Sequence variants of a minibinder against an Acetobacter DUF1491 family protein

The target was a DUF1491 family protein from Acetobacter.

Target sequence: MSSDTPPRLRTDLVARALLRQSGLDGRSAMLLRKGDPDAGGILVVLAGRNGEGIVLSQTRTDAGEPAWRRGTGTDPVPPEQIQTYIDRQLQYDPDLWVLEIETTDFSPPFEAILI

Starting binder sequence: MTREDRRETAEALEEILRRYHRLGTDEEKARYLMEELARLAAAPNISAPIRMIFKIVFILAAAGEDLNDIEEELRQLVRYLREEEEELAN

Structure prediction before any mutation:
């Protein structure tokens, strides 16, 4: 295996597609923070009606495939823990995009490999 | 993906882009891209990262997003596939 970096789209296109897909599913979706348009990573907040949620962060499988990790764990957390997680991630990587998608079941409205 | 899968995918994308440029309106171009990208994304020999790119570009085309951005990304994918082919030949 000679390739360590599989192809990826510019981040601004990926973010737009995620927002568009969420809208097609009838979910409210917002861009909370714009990151680097070419190579930034993406955090997706799956937010419930009470503000609780799960934060998904972009990652890759061992084979280099795009994937998402539940950065805050499998169970929804309160809004202040969501914000703490996001702030910490931005401290390490200020190029991150942050999207918020309303949800009733804390599943993404887009097809995703979840690790 | 095998070397042959990469070559075939690159050739298919190049043909799609050639035909895309002969269409007269943006609506025709977007519809053609949607049809062809859906077909490519369903192919069994496409790796998960490349299949995801086809699905994302399909969503952008369906939403009426900038066709020039879409074309640029498809051409970058062709370059990627052709570069991997050349590395295996060298």
């Amino acid at each position: 295996m000679s390739s360590d970096t599989p192809p990826r789209l510019r981040t601004d296109l990926v973010a737009r597609a995620l927002l568009r897909q969420s809208g097609l599913d009838g979910r409210s979706a917002m861009l909370l923070r714009k990151g680097d348009p070419d190579a930034g990573g993406i955090l997706v907040v799956l937010a419930g009606r009470n503000g609780e949620g799960i934060v998904l962060s972009q990652t890759r499988t061992d084979a280099g495939e795009p994937a998402w990790r539940r950065g805050t764990g499998t169970d929804p957390v309160p809004p202040e823990q969501i914000q703490t997680y996001i702030d910490r991630q931005l401290q390490y990587d200020p190029d991150l995009w942050v999207l918020e998608i309303e949800t009733t079941d804390f599943s993404p409205p887009f097809e995703a490999i979840l690790i | 993906m095998t070397r042959e899968d990469r070559r075939e995918t690159a050739e298919a994308l190049e043909e799609i882009l050639r035909r895309y440029h002969r269409l007269g309106t943006d609506e025709e171009k977007a519809r053609y891209l949607m049809e062809e990208l859906a077909r490519l994304a369903a192919a069994p020999n496409i790796s998960a990262p490349i299949r995801m790119i086809f699905k994302i570009v399909f969503i952008l085309a369906a939403a009426g997003e900038d066709l020039n951005d879409i074309e640029e990304e498809l051409r970058q994918l062709v370059r990627y596939l052709r570069e991997e082919e050349e590395e295996l030949a060298n």

All structures and outcomes described here were predicted computationally, and none was tested by experiment.

The first candidate carried I59A and scored below its parent, the starting design. In helix 3 of the binder, I59 had rested against target A17 and Q21. With alanine there, the binder could not be placed reliably on the target, which suggested that a methyl group was too small to cover this patch. The change was dropped.

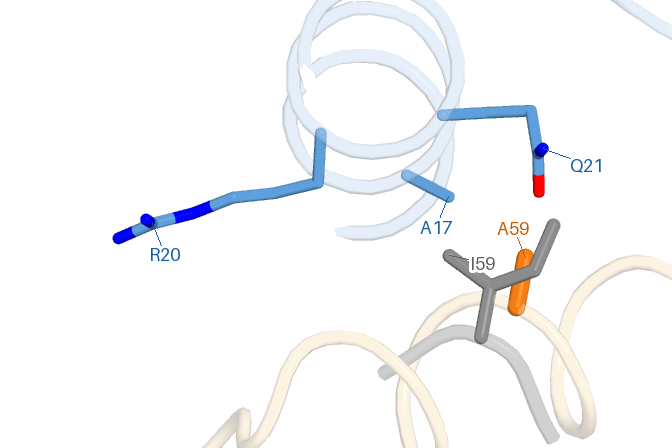
Binder change I59A beside target A17, R20 and Q21, with the old side chain in gray, the new one in orange and target residues in blue. Dashes in these pictures mark polar contacts in a single prediction; the text goes by what most predictions agree on, which may be fewer bonds.

P49D, near the start of helix 3, was predicted to stabilize the complex greatly. The proline had touched target P6 and E65, whereas the aspartate lay against target P6, P7 and P66 and formed a salt bridge with target R60. Elsewhere, binder M52 reached target P66, binder I53 reached target R8, and binder Y80 made a hydrogen bond to the backbone of target T5. The new charge pair probably anchored this end of the helix and helped other residues settle. This candidate became the parent.

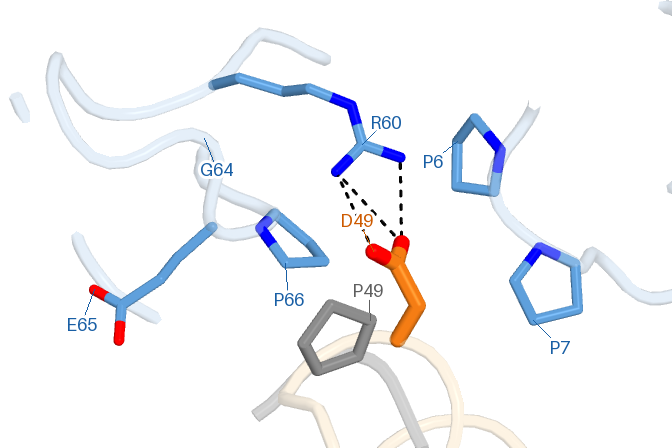
Binder change P49D with target P6, P7, R60, G64, E65 and P66.

The helix 3 pair I53M/I56N scored about level with the parent and was not kept. Methionine at position 53 retained target R8 and L9 but lost P7, and asparagine at position 56 retained target A17 but lost L9 and V14. Binder D49 also slipped away from target P7 and P66. New contacts may have offset the smaller nonpolar interface, since binder D66 met target L13 and binder E73 made a hydrogen bond to the backbone of target R10.

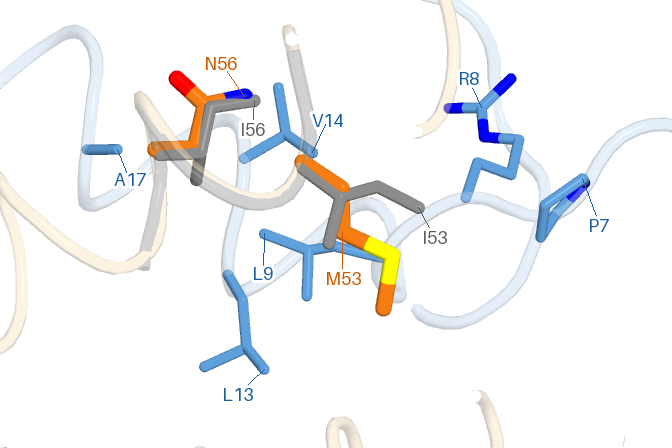
Binder changes I53M/I56N with target P7, R8, L9, L13, V14 and A17.

With L60F/E87F, the design fell far below the parent. F60 in helix 3 touched the same target residues as the leucine, L13, R16 and A17, while position 87 in helix 4 only grazed the target's N terminus before and after. Binder E84 gained a hydrogen bond to the backbone of target S3, but binder D69 lost its salt bridge to target R10. The larger ring at position 60 may have fitted poorly against the target helix, although the two changes were not separated.

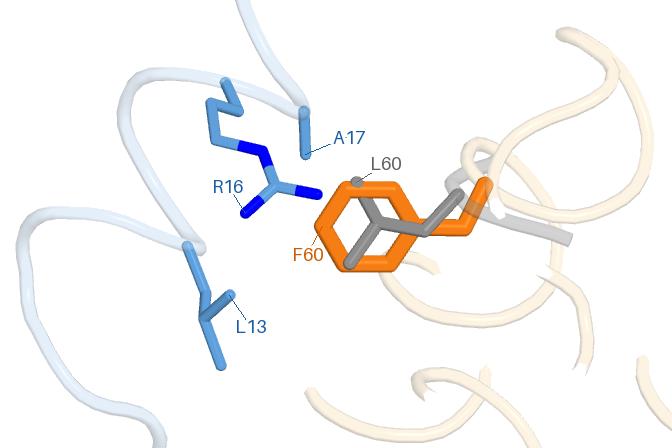
Binder change L60F beside target L13, R16 and A17.

A63L/E73K was predicted to destabilize the complex severely, and no dependable binding arrangement emerged. In the parent, A63 in helix 3 had sat against target R20, and E73 in helix 4 against target L9 and L13. Leucine may have crowded the first site, or lysine may have been repelled by the arginines on this face of the target.

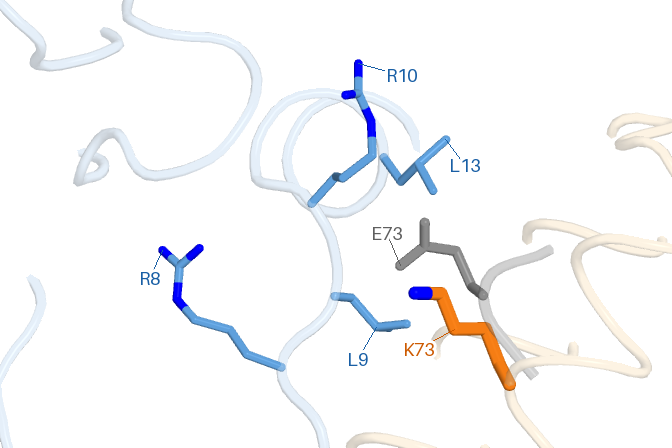
Binder change E73K with target R8, L9, R10 and L13.

The candidate bearing D49Q/D69T scored far below the parent. Glutamine at position 49 kept the contacts with target P6, P7 and P66 and added a hydrogen bond to the P7 backbone, but lost the salt bridge to target R60. Threonine at position 69, in helix 4, touched target L13 instead of pairing with target R10. The bridge from binder E65 to target R20 also disappeared. Neutral polar groups appeared to be poor substitutes for carboxylates at one or both sites.

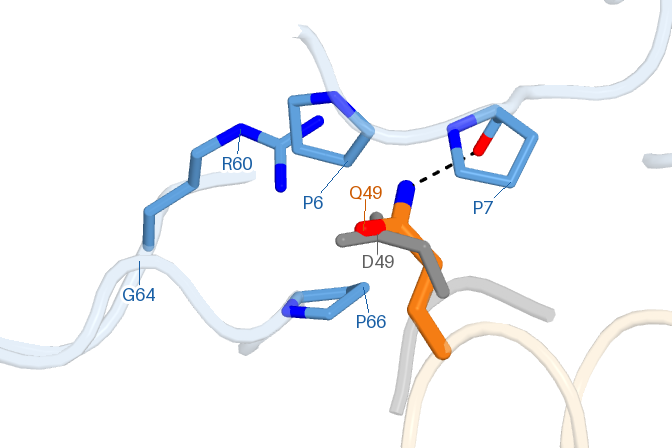
Binder change D49Q with target P6, P7, R60, G64 and P66.

Changing adjacent helix 3 residues with I59M/L60S was predicted to be strongly destabilizing. Binder I59 and L60 had together covered L13, R16, A17 and Q21 along a target helix, and after the changes the binder's position became uncertain. A small polar serine would be expected to cover this surface poorly, though the more flexible methionine may also have contributed.

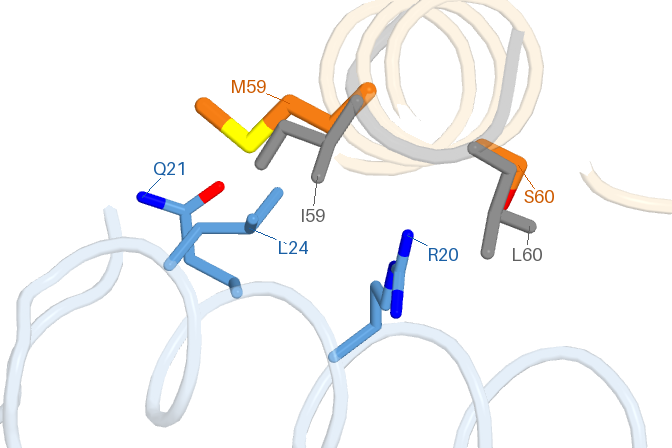
Binder changes I59M/L60S near target R20, Q21 and L24, with the old binder superimposed on the new pose.

D49L/E65D scored far below the parent and gave no trustworthy model of the complex. Leucine at position 49 removed the charge that had paired with target R60. Binder E65, in the loop between helices 3 and 4, had formed salt bridges with target R16 and R20, and aspartate offered the same charge with a shorter reach. Charge pairing could therefore have suffered at both ends of helix 3.

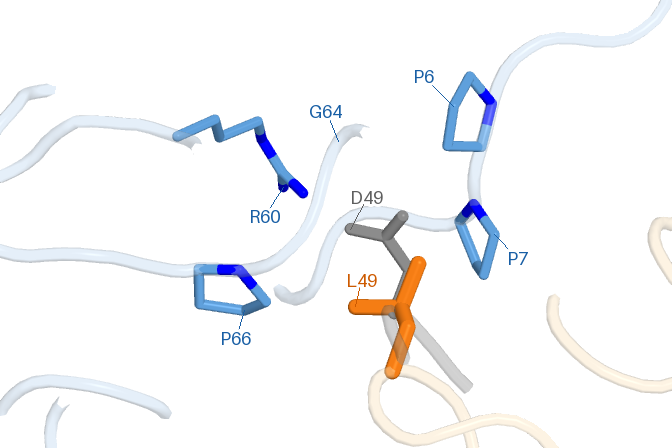
Binder change D49L with target P6, P7, R60, G64 and P66.

Next, I53A/I59T scored below the parent. Binder I53 had spanned target P7, R8 and L9, of which alanine reached only L9, while threonine at position 59 preserved the contacts with target A17 and Q21. Binder V57 lost target L9 and binder D69 lost its bridge to target R10, although binder E73 and Y80 picked up target R10 and P6, respectively. Both new side chains offered less nonpolar surface to bury, a plausible cause of the decline.

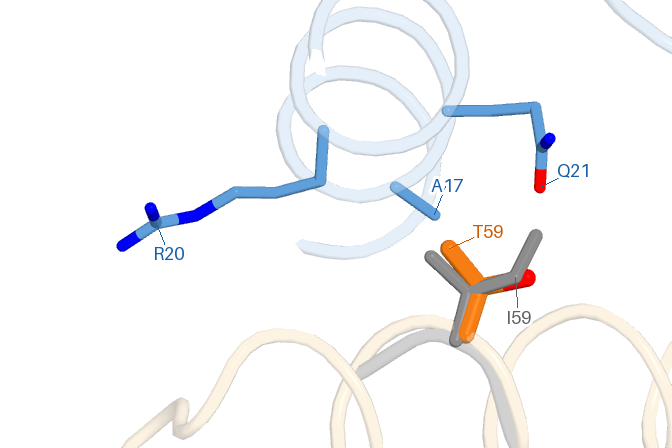
Binder change I59T beside target A17, R20 and Q21.

A large destabilization was predicted for L60F/E65W, and the binder had no well-defined placement. Tryptophan could not replace the salt bridges from binder E65 to target R16 and R20, and phenylalanine added bulk where binder L60 had fitted against target L13, R16 and A17. Both candidates containing L60F had thus fared badly, which cast suspicion on the ring without isolating its effect.

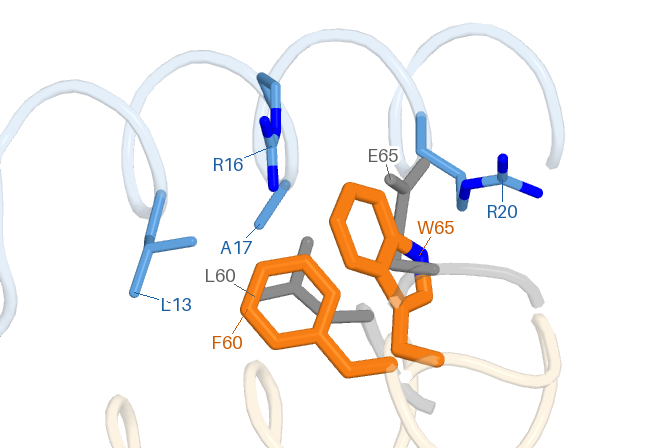
Binder changes L60F/E65W with target L13, R16, A17 and R20.

The combination A48R/I56G, in helix 3, scored below the parent. Binder A48 had touched only target E65, whereas arginine also reached target P66 and I113 and formed a salt bridge with target E111. Glycine at position 56, however, left only faint contact where isoleucine had covered target L9, V14 and A17. Binder M52 and V57 lost target P66 and L9, respectively. A new charge pair at the rim apparently did not make up for a gap in the center, and glycine may also have loosened the helix.

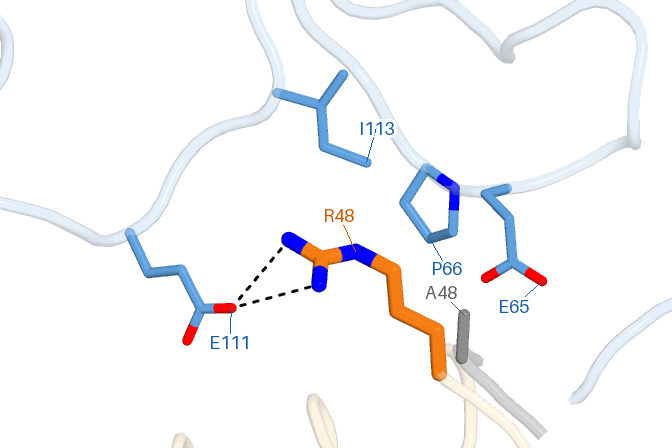
Binder change A48R with target E65, P66, E111 and I113.

V57F/L77F was predicted to destabilize the complex. Each ring kept the partner of the residue it replaced, target L9 for position 57 in helix 3 and target P7 for position 77 in helix 4. Binder I59 gained target R20, but binder D49, D69 and E73 lost their contacts with target P6, R10 and L9, respectively. The extra volume may have pushed neighboring side chains away from the target loop.

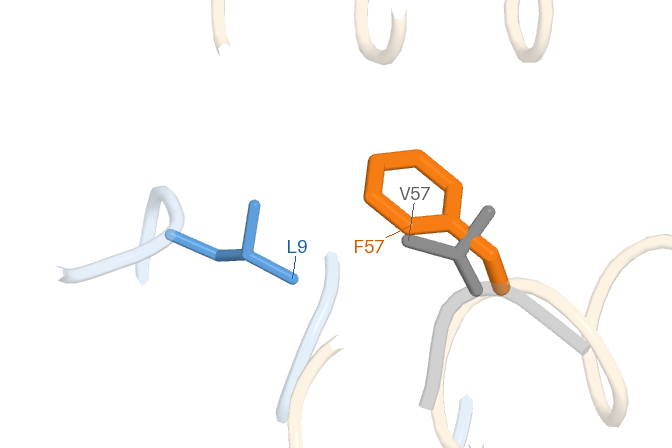
Binder change V57F beside target L9.

The helix 4 pair D69E/E87R scored above the parent. Binder D69 had formed a salt bridge with target R10 alone, while glutamate, longer by one methylene group, bridged both R10 and R16. Position 87 still only brushed target S2 and S3, and binder Y80 lost its hydrogen bond to target T5. The contacts pointed to the longer acid as the likelier cause, although neither change was tested alone. Both were carried forward with P49D in the new parent.

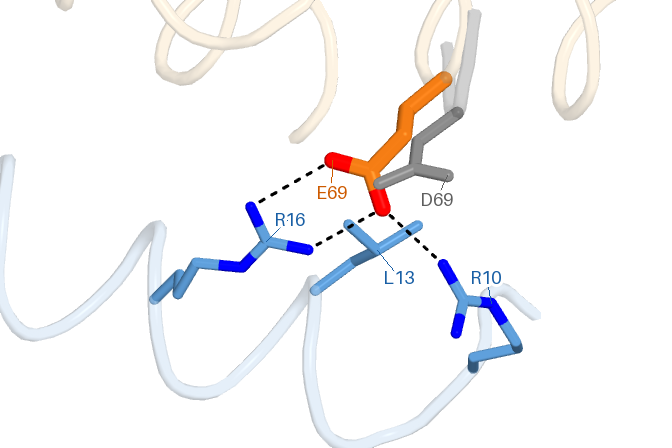
Binder change D69E with target R10, L13 and R16.

E69G/Y80F, also in helix 4, scored far below this parent. Glycine gave up the bridges to target R10 and R16 and made no lasting contact of its own. Phenylalanine at position 80 spread along target D4 through P7, where tyrosine had touched only P7, and binder R6 paired with target D4. Meanwhile, binder D49 and I53 both lost target P7, and I53 also lost target R8. Wider contact with the target's N-terminal stretch did not seem to compensate for these losses.

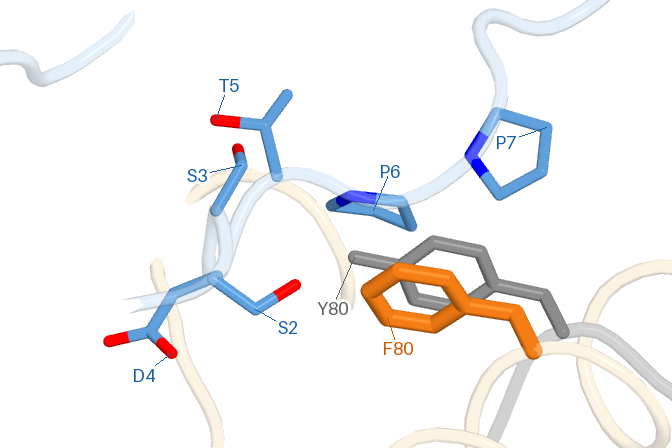
Binder change Y80F with target S2, S3, D4, T5, P6 and P7.

For I56M/L60I, the prediction was a less stable complex. Methionine at position 56 retained target L9, V14 and A17, while isoleucine at position 60 kept target L13 and A17 but no longer reached R16. Binder E65 also lost its bridge to target R16, although binder D66 took up bridges to both R16 and R20. Isoleucine branches closer to the backbone than leucine and may have suited the site less well, but an effect of the methionine could not be excluded.

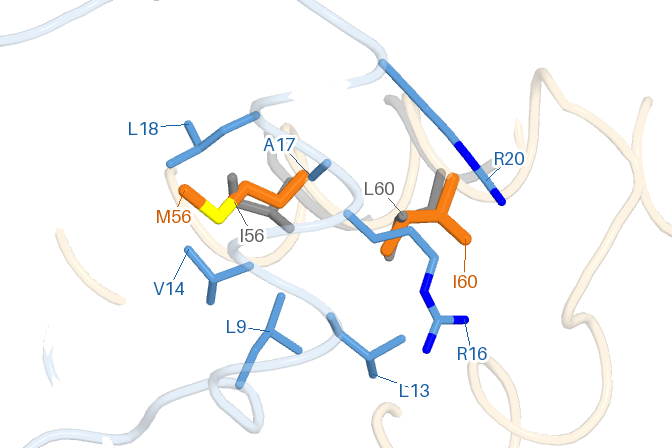
Binder changes I56M/L60I with target L9, L13, V14, R16, A17, L18 and R20.

Placing two lysines in helix 4 with Q76K/Y80K was predicted to stabilize the complex. Binder Q76 had made no persistent contact, and K76 only skimmed target R10. Binder K80 lay against target P7, as the tyrosine had, and added a hydrogen bond to the backbone of target T5. Lysine can serve both roles through its long aliphatic stem and terminal amine. However, binder E73 lost a salt bridge to target R10, so the contacts explained the gain only in part. Both changes entered the parent.

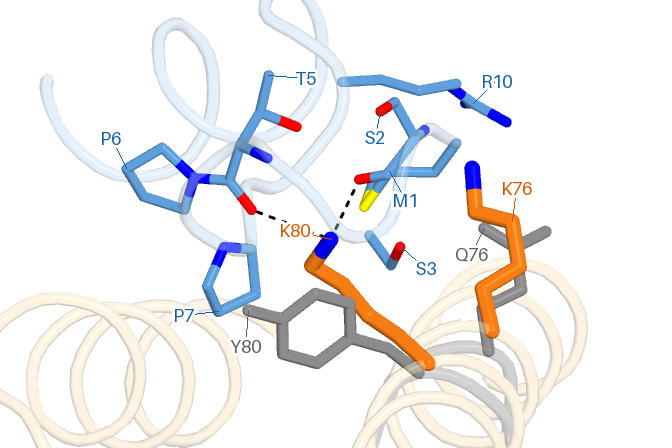
Binder changes Q76K/Y80K with target M1, S2, S3, T5, P6, P7 and R10.

The single change I53F scored below the new parent. Of target P7, R8 and L9, which the isoleucine had touched, phenylalanine kept only L9, and neighboring binder M52 lost target P66. Since the ring was larger and still nonpolar, shape appeared to matter more than bulk against this target loop.

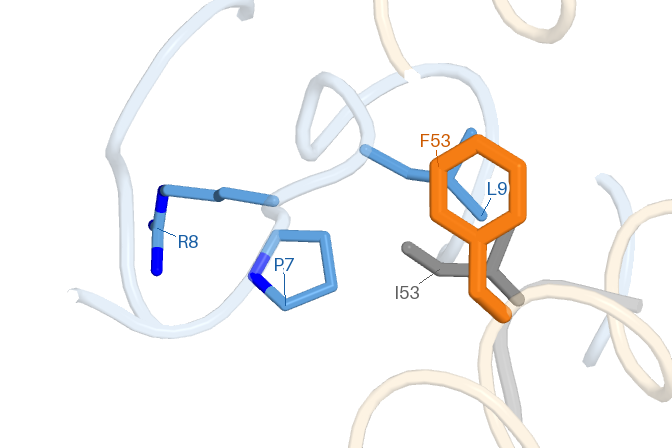
Binder change I53F beside target P7, R8 and L9.

A38K/I53A was predicted to destabilize the complex. Position 38, in helix 2, had no sustained contact with the target as either residue. Alanine at position 53 again kept target L9 and lost P7 and R8. Binder D49 also lost target P7, while binder E73 exchanged its contact with target L9 for a bridge to R10. The resemblance to the earlier I53A candidate suggested that the shortened side chain was responsible, though an indirect effect of the lysine remained possible.

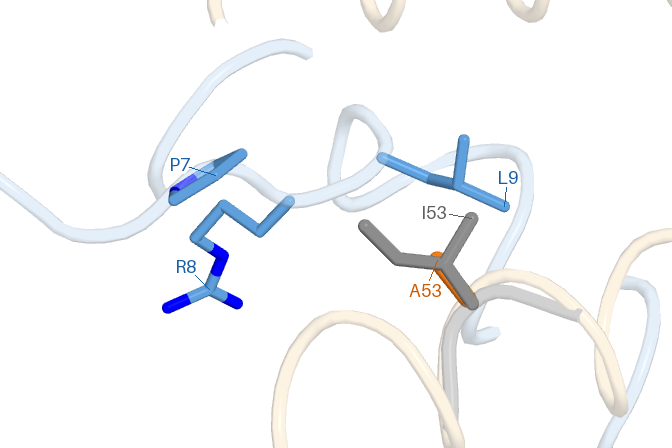
Binder change I53A beside target P7, R8 and L9.

With I50K/M52L in helix 3, the candidate scored far below the parent. Binder I50 had leaned on target P7, but lysine found no stable partner, while leucine at position 52 preserved the methionine's contact with target P66. Binder D49 lost target P6 and P7, and binder I53 also lost P7. New contacts from binder R51 to target E111 and from binder L77 to target R8 and L9 apparently could not replace the fit around these prolines.

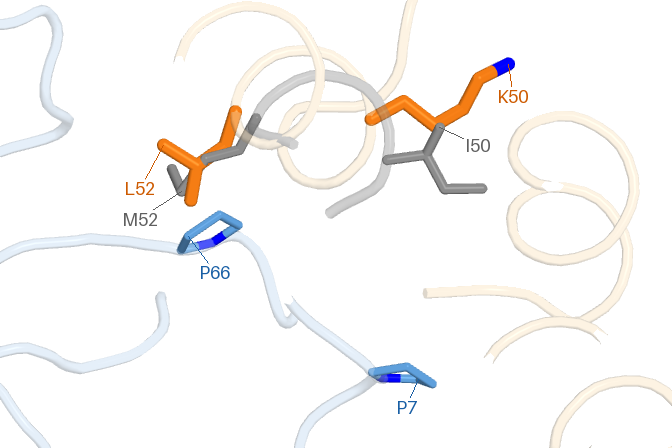
Binder changes I50K/M52L with target P7 and P66.

The best design overall carried P49D/D69E/Q76K/Y80K/E87R. It scored far above the starting design, and its interface was predicted with confidence.

Final binder sequence: MTREDRRETAEALEEILRRYHRLGTDEEKARYLMEELARLAAAPNISADIRMIFKIVFILAAAGEDLNEIEEELRKLVRKLREEEERLAN

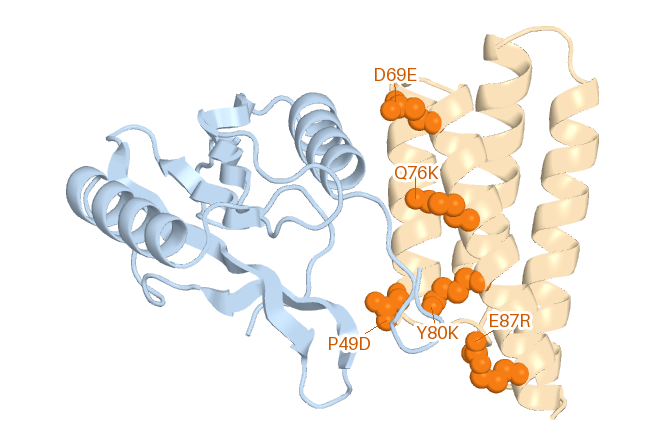
The whole final complex, with the target in pale blue, the binder in pale orange and side chains that differ from the start as orange spheres.

Taken together, the predictions favored a binder with acidic side chains facing the target's arginines. The clearest case was aspartate at binder position 49, paired with target R60, the only gain traced to a single change. Glutamates were favored at binder position 65, facing target R16 and R20, and position 69, facing target R10 and R16. Every candidate that removed one of these charges scored far lower, although each also carried a second change. At the rim, the best design placed binder K55 against target E111 and binder K80 against target P7 and the T5 backbone.

Between these charges, the predictions favored a closely fitted aliphatic surface. Binder I50, I53 and L77 met target P7, binder I53, I56 and V57 surrounded target L9, and binder I56, I59, L60 and A63 lined the target helix from L13 to Q21. Single changes argued against alanine at binder position 59 and phenylalanine at 53. Paired changes argued, less directly, against alanine at 53, glycine at 56, lysine at 50 or 73, added bulk at 57, 63 or 77, and each replacement tried for L60, whereas methionine at 53 with asparagine at 56 was tolerated. Extra contacts at the edge were generally not favored when they came at the cost of this central fit or the acidic anchors.